Student: A phenylalanine sits on a helix of our target, the TerB family tellurite resistance protein from Alistipes indistinctus. How should a minibinder fit the surface around it?

The target sequence: MLKLFTKSTRNQNSEVDQFYSQFSEEQKAAIICNLFVMMAADGNLHGNEKNLLNSICDSFSMPLEDIAVTKLARKGAEYASTILNDMELSQKEWYIMLLYSMIYADGHADEEEIDLLIHLAEQIGVSQEQCAKIIEKSISIMNQFIK

The starting binder: MEELREKIRREFREKGRKLREAFRSGEISPEEYRKARRKLRLGYMSFLGALAIAEAWPDDGPWKELALAILERFEE

Predicted structure:
Amino acid sequence: MLKLFTKSTRNQNSEVDQFYSQFSEEQKAAIICNLFVMMAADGNLHGNEKNLLNSICDSFSMPLEDIAVTKLARKGAEYASTILNDMELSQKEWYIMLLYSMIYADGHADEEEIDLLIHLAEQIGVSQEQCAKIIEKSISIMNQFIK
Amino acid sequence: MEELREKIRREFREKGRKLREAFRSGEISPEEYRKARRKLRLGYMSFLGALAIAEAWPDDGPWKELALAILERFEE
């Protein structure tokens, strides 16, 4: 009886909690900062972008107005990206997919927005070729669920 | 906010012109030009976008505060 309670609930929640807890506080702030910058650059203030960013803030237990976030916003997205260069490859892939989701929130991602995403990916050591593969993966996943 | 928007457009138009001249004169390589253009585009779009966010929020709140933090970089 105890094994059923421990096994079914604990392992799944623990793995999700561990993923978000592996980011440093400075990395969390840099991710939030660059998501906001990408939302601003897109120019669309749809509820979907706000909801996505709020969801990330909640997952990190870090409010958007945290001083670490605003400090990085004053330094710029390129500086914030230097903090993210130390992430594991899977974390970098997750981050790039998240940035793409911010761009695609209204159902469109134009070439200028993709170019900005490539720029940010290169700043964390993800080549344009690797970034393109991650974007293709994101599009494939979204197409399965949008239709 | 119209005065700041026009100032942003004017400064980035001038920066774009100087970048194109440097490329056409051979002062910078094609790869240097492409990288500099990406950086310039990020700045331009993010400043105009931050201004639009600041205009859309009448209250002092976290969205406006963060947009204003971005805009502080423009004068540097």

Tutor: That residue is target F36. Every structure and effect on binding we discuss comes from computation, not experiment.

Student: The starting binder has no reliable pose, so L48, in its second helix, has no contacts to assign. What does L48R do to affinity?

Tutor: It raises predicted affinity and becomes the baseline, the design we build on. R48 only grazes target A41, so its contacts don't explain the gain.

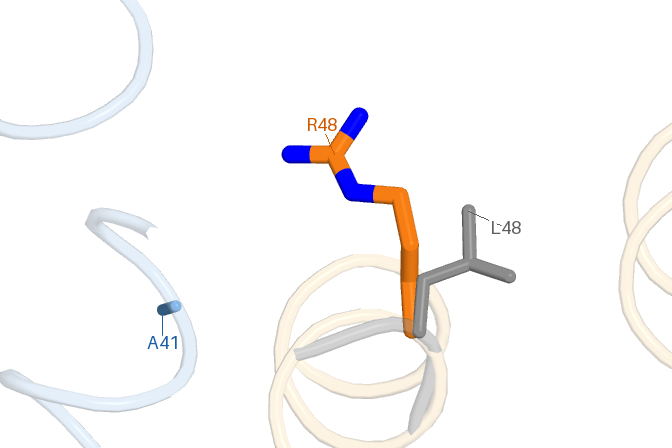
L48R beside target A41, with the old side chain gray, the new one orange and the target residue blue. Each close-up shows one of several predicted models, with close polar atoms joined by dashes; the text follows the consensus of the predictions, so the two can differ.

Student: In the binder's third helix, W63 rests against target F36, M39, K50, L53 and L64. Tell me if W63F compromises binding.

Tutor: No, predicted binding is intact. Phenylalanine meets the same residues, suggesting that either aromatic side chain can cover this largely nonpolar patch. The baseline keeps W63.

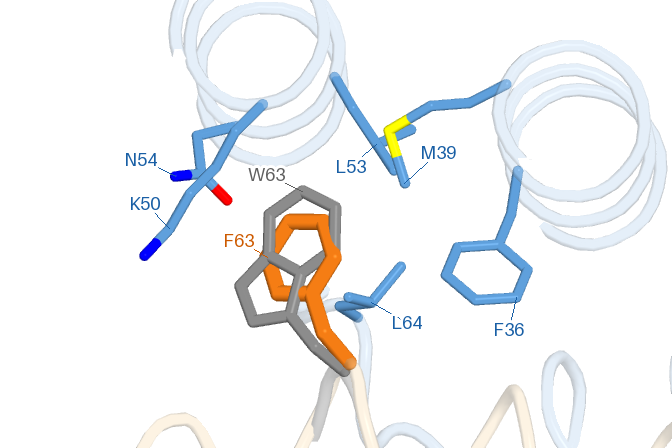
W63F among target F36, M39, K50, L53 and L64.

Student: Binder L42, in the second helix, lies against target L116 and H119. Does L42R improve complementarity?

Tutor: No, modelled binding worsens greatly, and no reliable pose remains. A charge probably fits poorly where leucine meets leucine.

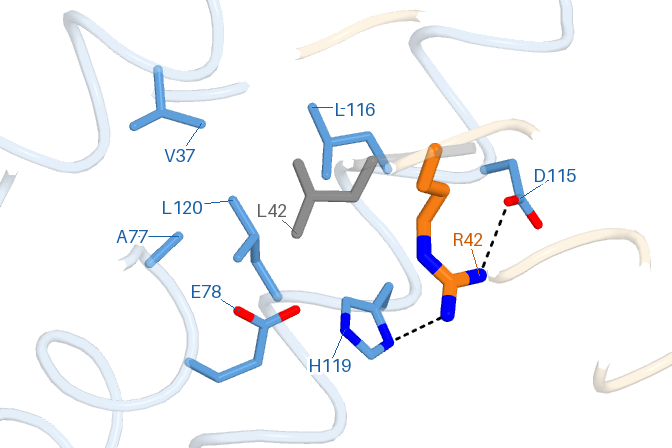
L42R near target D115, L116, H119 and L120.

Student: Third-helix L66 touches target F36, L64, V69 and A73. Might L66V make this a weaker binder?

Tutor: Stronger, in fact, by prediction, so it joins the baseline. Valine keeps target F36 and L64, while binder E72 reaches target R74 and binder K39 loses its salt bridge to target E78. A smaller side chain may let the helix settle better.

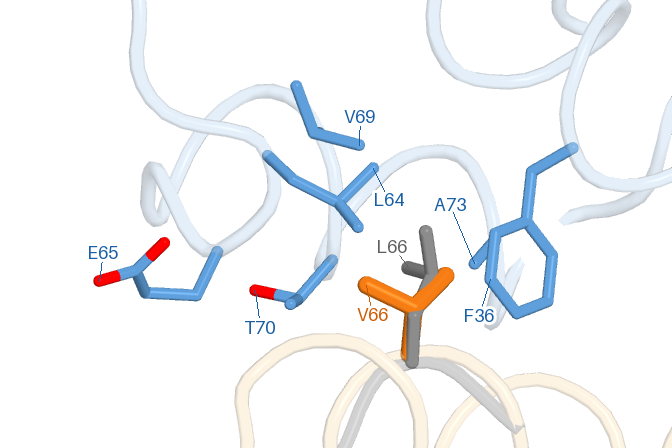
L66V with target F36, L64, V69 and A73.

Student: Further along, binder R73 lies against target R74, K75 and G76. What does R73Y do to affinity?

Tutor: It lowers predicted affinity, and the pose becomes uncertain. Flexible arginine may follow this end of a target helix better than a rigid ring can.

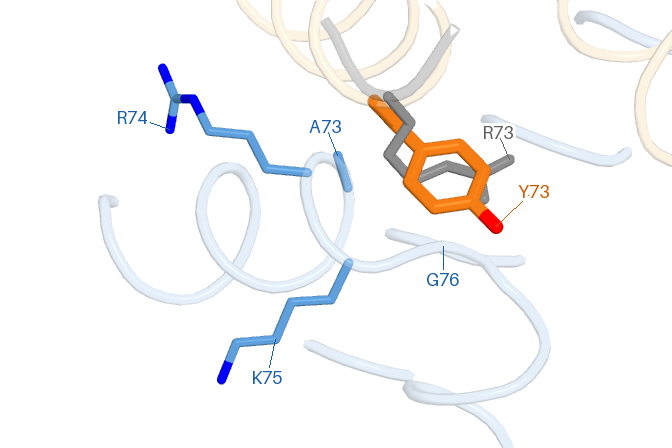
R73Y beside target R74, K75 and G76.

Student: A turn back, binder A69 touches target T70 and R74. Tell me if A69V compromises binding.

Tutor: Yes, computed binding suffers. Valine touches target A73 and R74, and binder E72 loses its contact with that arginine. The branched side chain may disturb a close fit.

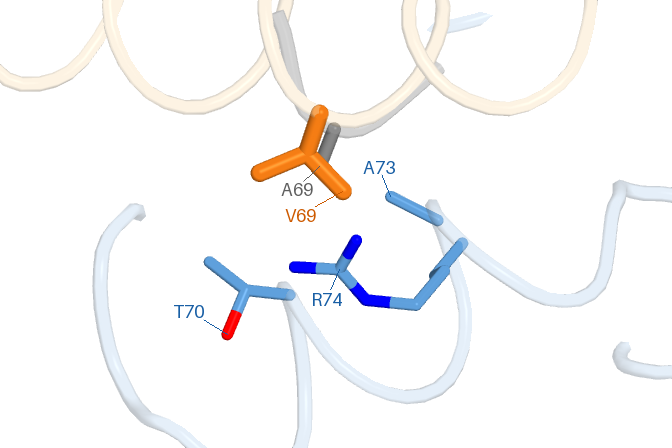
A69V with target T70, A73 and R74.

Student: Second-helix S46 only brushes target V37, A40 and A41. Does S46P improve complementarity?

Tutor: No, predicted binding worsens. Proline rests on target V37. Binder R38 and L42 gain contacts with target D115, but R38 leaves target H119. Proline lacks the backbone hydrogen that a helix uses for bonding, so it may distort this one.

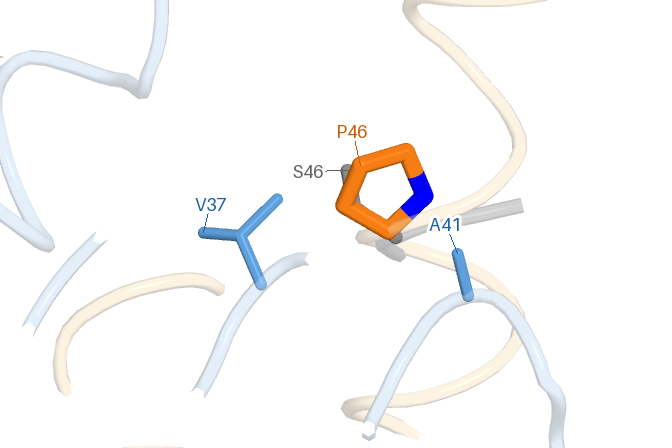
S46P beside target V37 and A41.

Student: Third-helix I70 sits against target F36 and A73. I wonder whether I70A makes a weaker binder.

Tutor: Yes, a far weaker one by prediction, with no dependable pose. Alanine probably leaves a gap where isoleucine covers the target's aromatic ring.

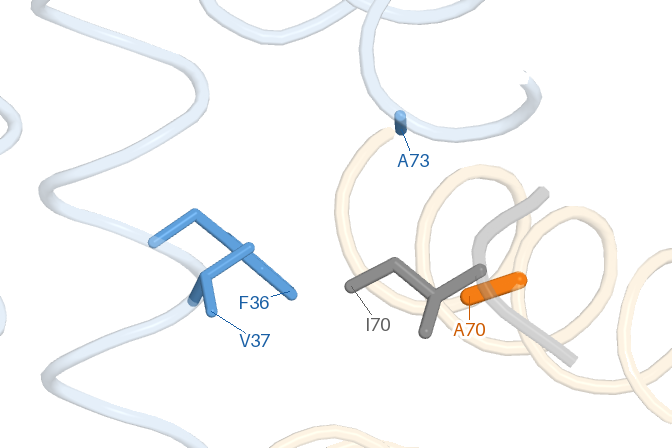
I70A, laid onto the earlier design's pose, with target F36, V37 and A73.

Student: Second-helix R38 forms salt bridges with target D115 and E122, hydrogen-bonds to target Q128, and touches target I118 and H119. What does R38K do to affinity?

Tutor: Expected affinity falls. Lysine keeps only target H119, and binder R41 switches its salt bridge from target D115 to E112. Charge alone seems insufficient; arginine's broad tip can span partners that lysine's cannot.

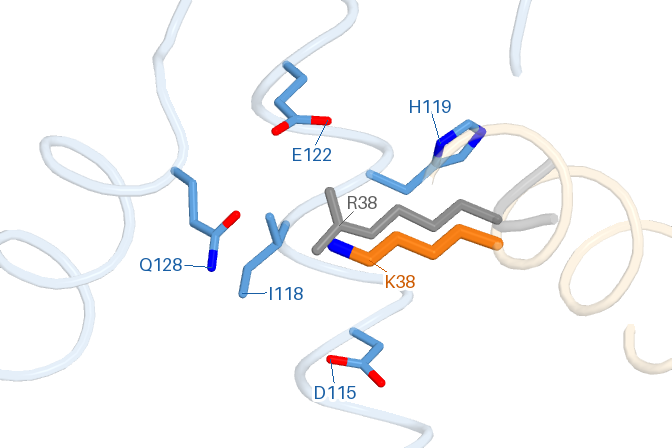
R38K among target D115, I118, H119, E122 and Q128.

Student: Back to binder A69, against target T70 and R74. Does A69R compromise binding?

Tutor: It does in the prediction. Arginine keeps both contacts but brings its positive charge close to target R74. That repulsion, or its bulk, may outweigh new salt bridges from binder D60 to target K50 and binder E76 to target R74.

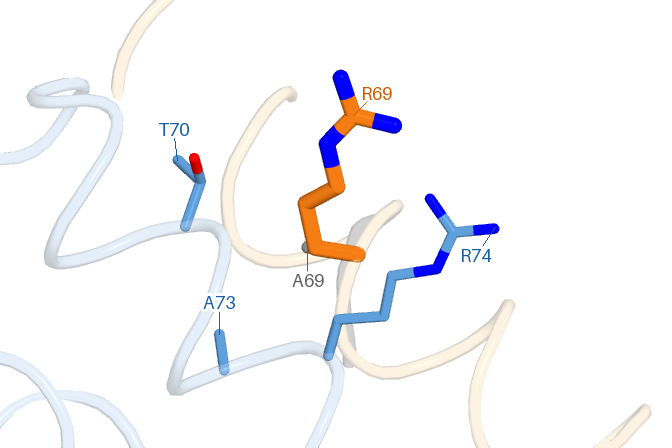
A69R with target T70, A73 and R74.

Student: Binder V66 rests on target F36 and L64. Does V66F improve the fit?

Tutor: No, modelled binding worsens sharply, and the binder cannot be placed with confidence. With valine ahead of both leucine and phenylalanine, space here appears limited.

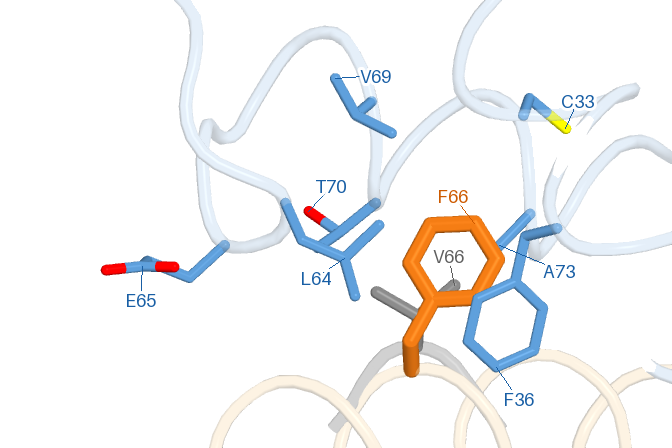
V66F near target F36, L64, V69 and A73.

Student: Would A69Y, replacing that same alanine against target T70 and R74, make a weaker binder?

Tutor: Yes, it is predicted to be weaker. Tyrosine touches only target R74, and the pose shifts. Binder R48 and W57 gain contacts, but binder R38 loses its salt bridge to target D115, and binder I53 and W63 leave target L45 and M39, respectively. Valine, arginine and tyrosine all fall short, so size is the likely common problem.

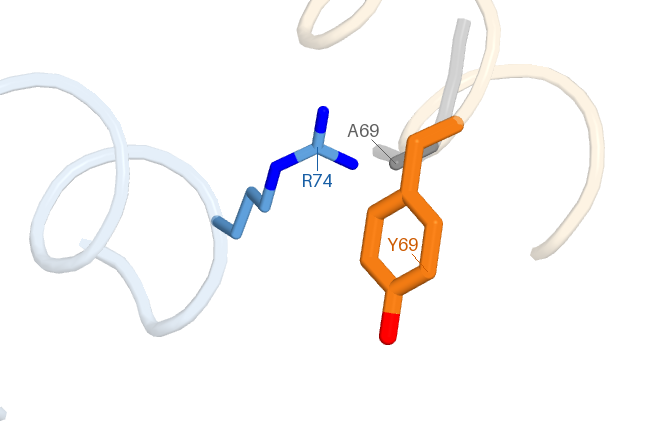
A69Y beside target R74, with the old binder laid onto the new pose.

Student: A56, ending the binder's second helix, has no consistent target contact. What does A56K do to affinity?

Tutor: It raises predicted affinity greatly and joins the baseline. Lysine lies against target L45 and hydrogen-bonds to its backbone. Binder W57 also gains packing with target M39, binder D60 a salt bridge to target K50, and binder W63 a hydrogen bond to target N54. Reaching the target's loop plausibly steadies this whole region.

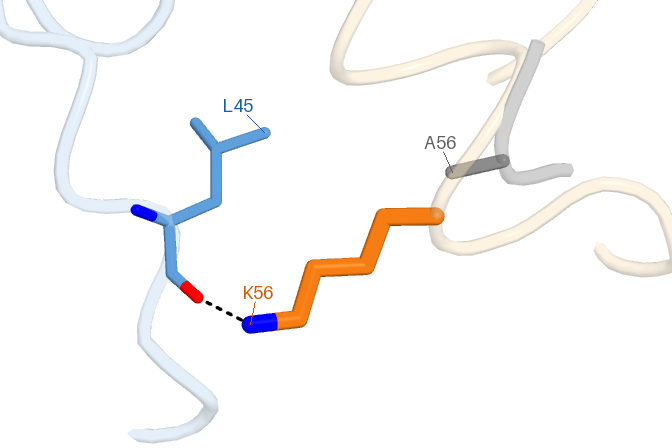
A56K beside target L45.

Student: First-helix R24 makes no lasting contact with the target. Tell me if R24E compromises binding.

Tutor: No, computed binding holds, and the baseline stays. Glutamate finds no partner either, which probably explains why reversing the charge matters little, although binder R41 and M45 now touch target E112.

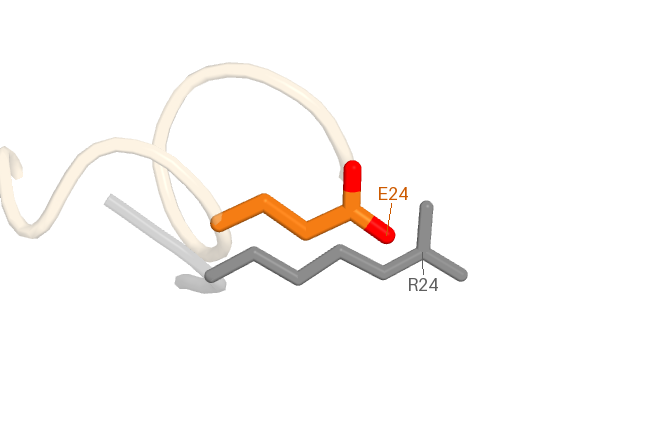
R24E, with no target residue close enough to draw.

Student: Second-helix K35 also lacks a regular partner on the target. Does K35A improve complementarity?

Tutor: No, predicted binding is essentially unchanged. Alanine makes no stable contact either, so the position seems peripheral. The baseline keeps K35.

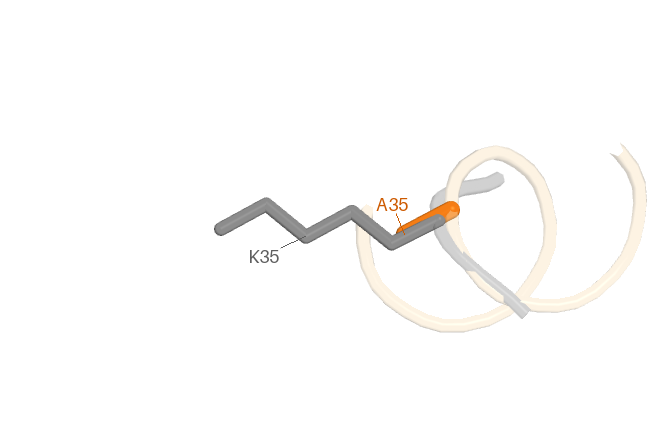
K35A, with no target residue near enough to show.

Student: Second-helix G49 just grazes target A40. Might G49L weaken the binder?

Tutor: Yes, severely in the model, leaving no trustworthy pose. The helix probably passes too close to the target here to admit leucine.

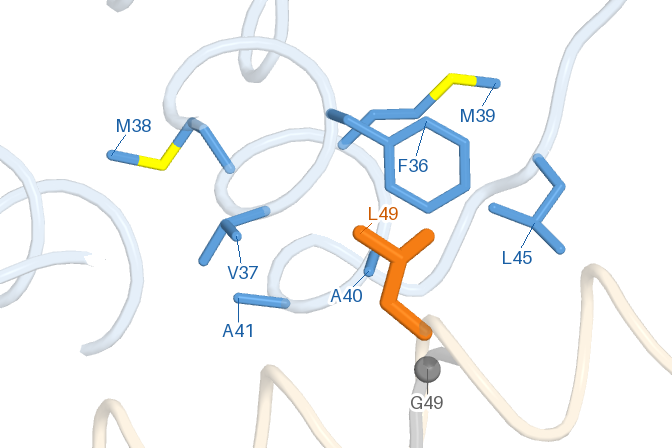
G49L, laid onto the earlier design's pose, near target F36, V37, A40 and A41.

Student: W57, in a binder loop, touches target M39, L45 and K50. What does W57M do to affinity?

Tutor: It lowers predicted affinity. Methionine keeps only target L45. The hydrogen bonds from binder K56 and W63 disappear, as does the salt bridge from binder D60, though binder K39 regains target E78. The broad ring may brace its neighbours' interactions.

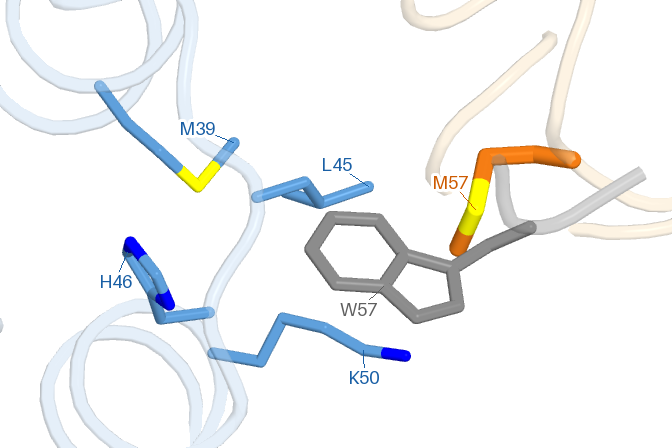
W57M with target M39, L45, H46 and K50.

Student: Binder L42 now rests on target L116 alone. Does L42M compromise binding?

Tutor: No, expected binding is about the same, and L42 stays. Methionine reaches target L116, H119 and L120, and binder R41 touches target E112. Given the arginine variant, nonpolar character seems to matter more here than extra contacts.

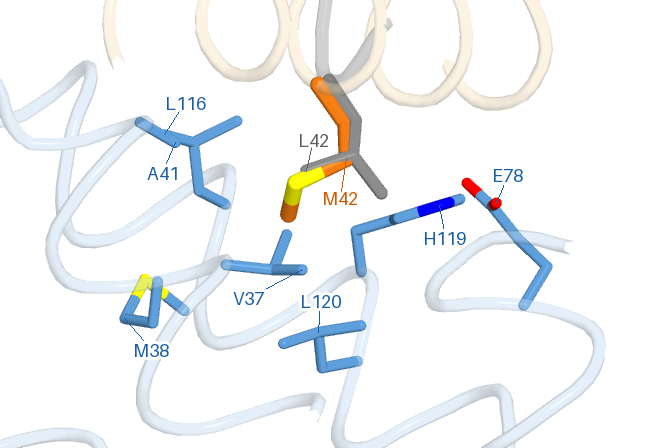
L42M near target L116, H119 and L120.

Student: Next door, binder R41 forms a salt bridge with target D115 and touches target L116. Does R41V improve complementarity?

Tutor: Yes, predicted binding improves, and the substitution is kept. Valine gives up the salt bridge and nestles against target E112 and L116. Compact packing may be worth more than a charge pair that must compete with water.

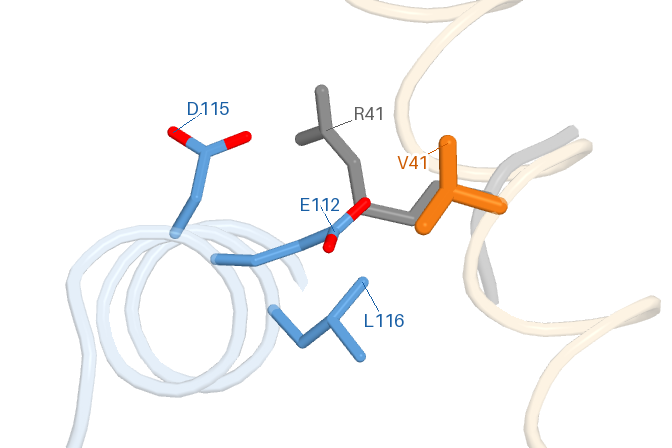
R41V with target E112, D115 and L116.

Student: Which variant is best overall?

Tutor: L48R/L66V/A56K/R41V, which has a confident modelled interface and is predicted to bind far better than the start.

Its sequence: MEELREKIRREFREKGRKLREAFRSGEISPEEYRKARRKLVLGYMSFRGALAIAEKWPDDGPWKEVALAILERFEE

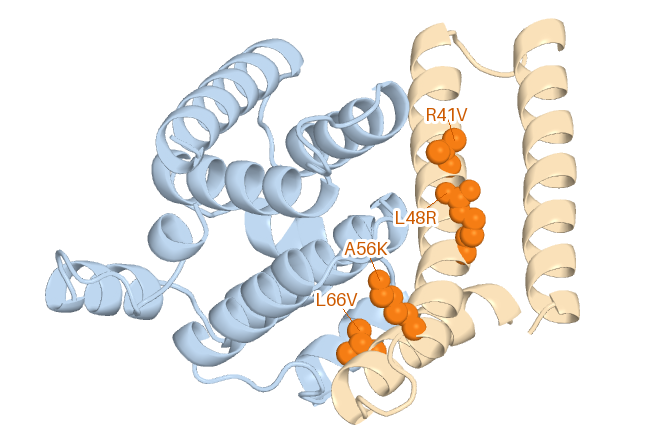
The final complex, with the target pale blue, the binder pale orange and the side chains that differ from the start as orange spheres.

Student: So what does this target want from a binder?

Tutor: The predictions favor nonpolar cover around target F36, supplied by binder I53, W63, V66, A67 and I70. Size matters: tryptophan or phenylalanine at 63, compact valine at 66, and isoleucine over alanine at 70. Beside that patch, they favor binder K56 reaching the backbone of target L45, with binder W57 lying across target M39, L45 and K50.

Around target L116, they favor valine at binder position 41 and leucine or methionine at 42, with binder R38 pairing with target D115 and E122. They also prefer arginine to tyrosine at binder position 73, and to leucine at 48, though the latter remains unexplained. Binder positions 24 and 35 appear tolerant.

The predictions argue against adding bulk at binder G49, V66 or A69, putting proline at 46 or arginine at 42, and trading R38 for lysine or W57 for methionine.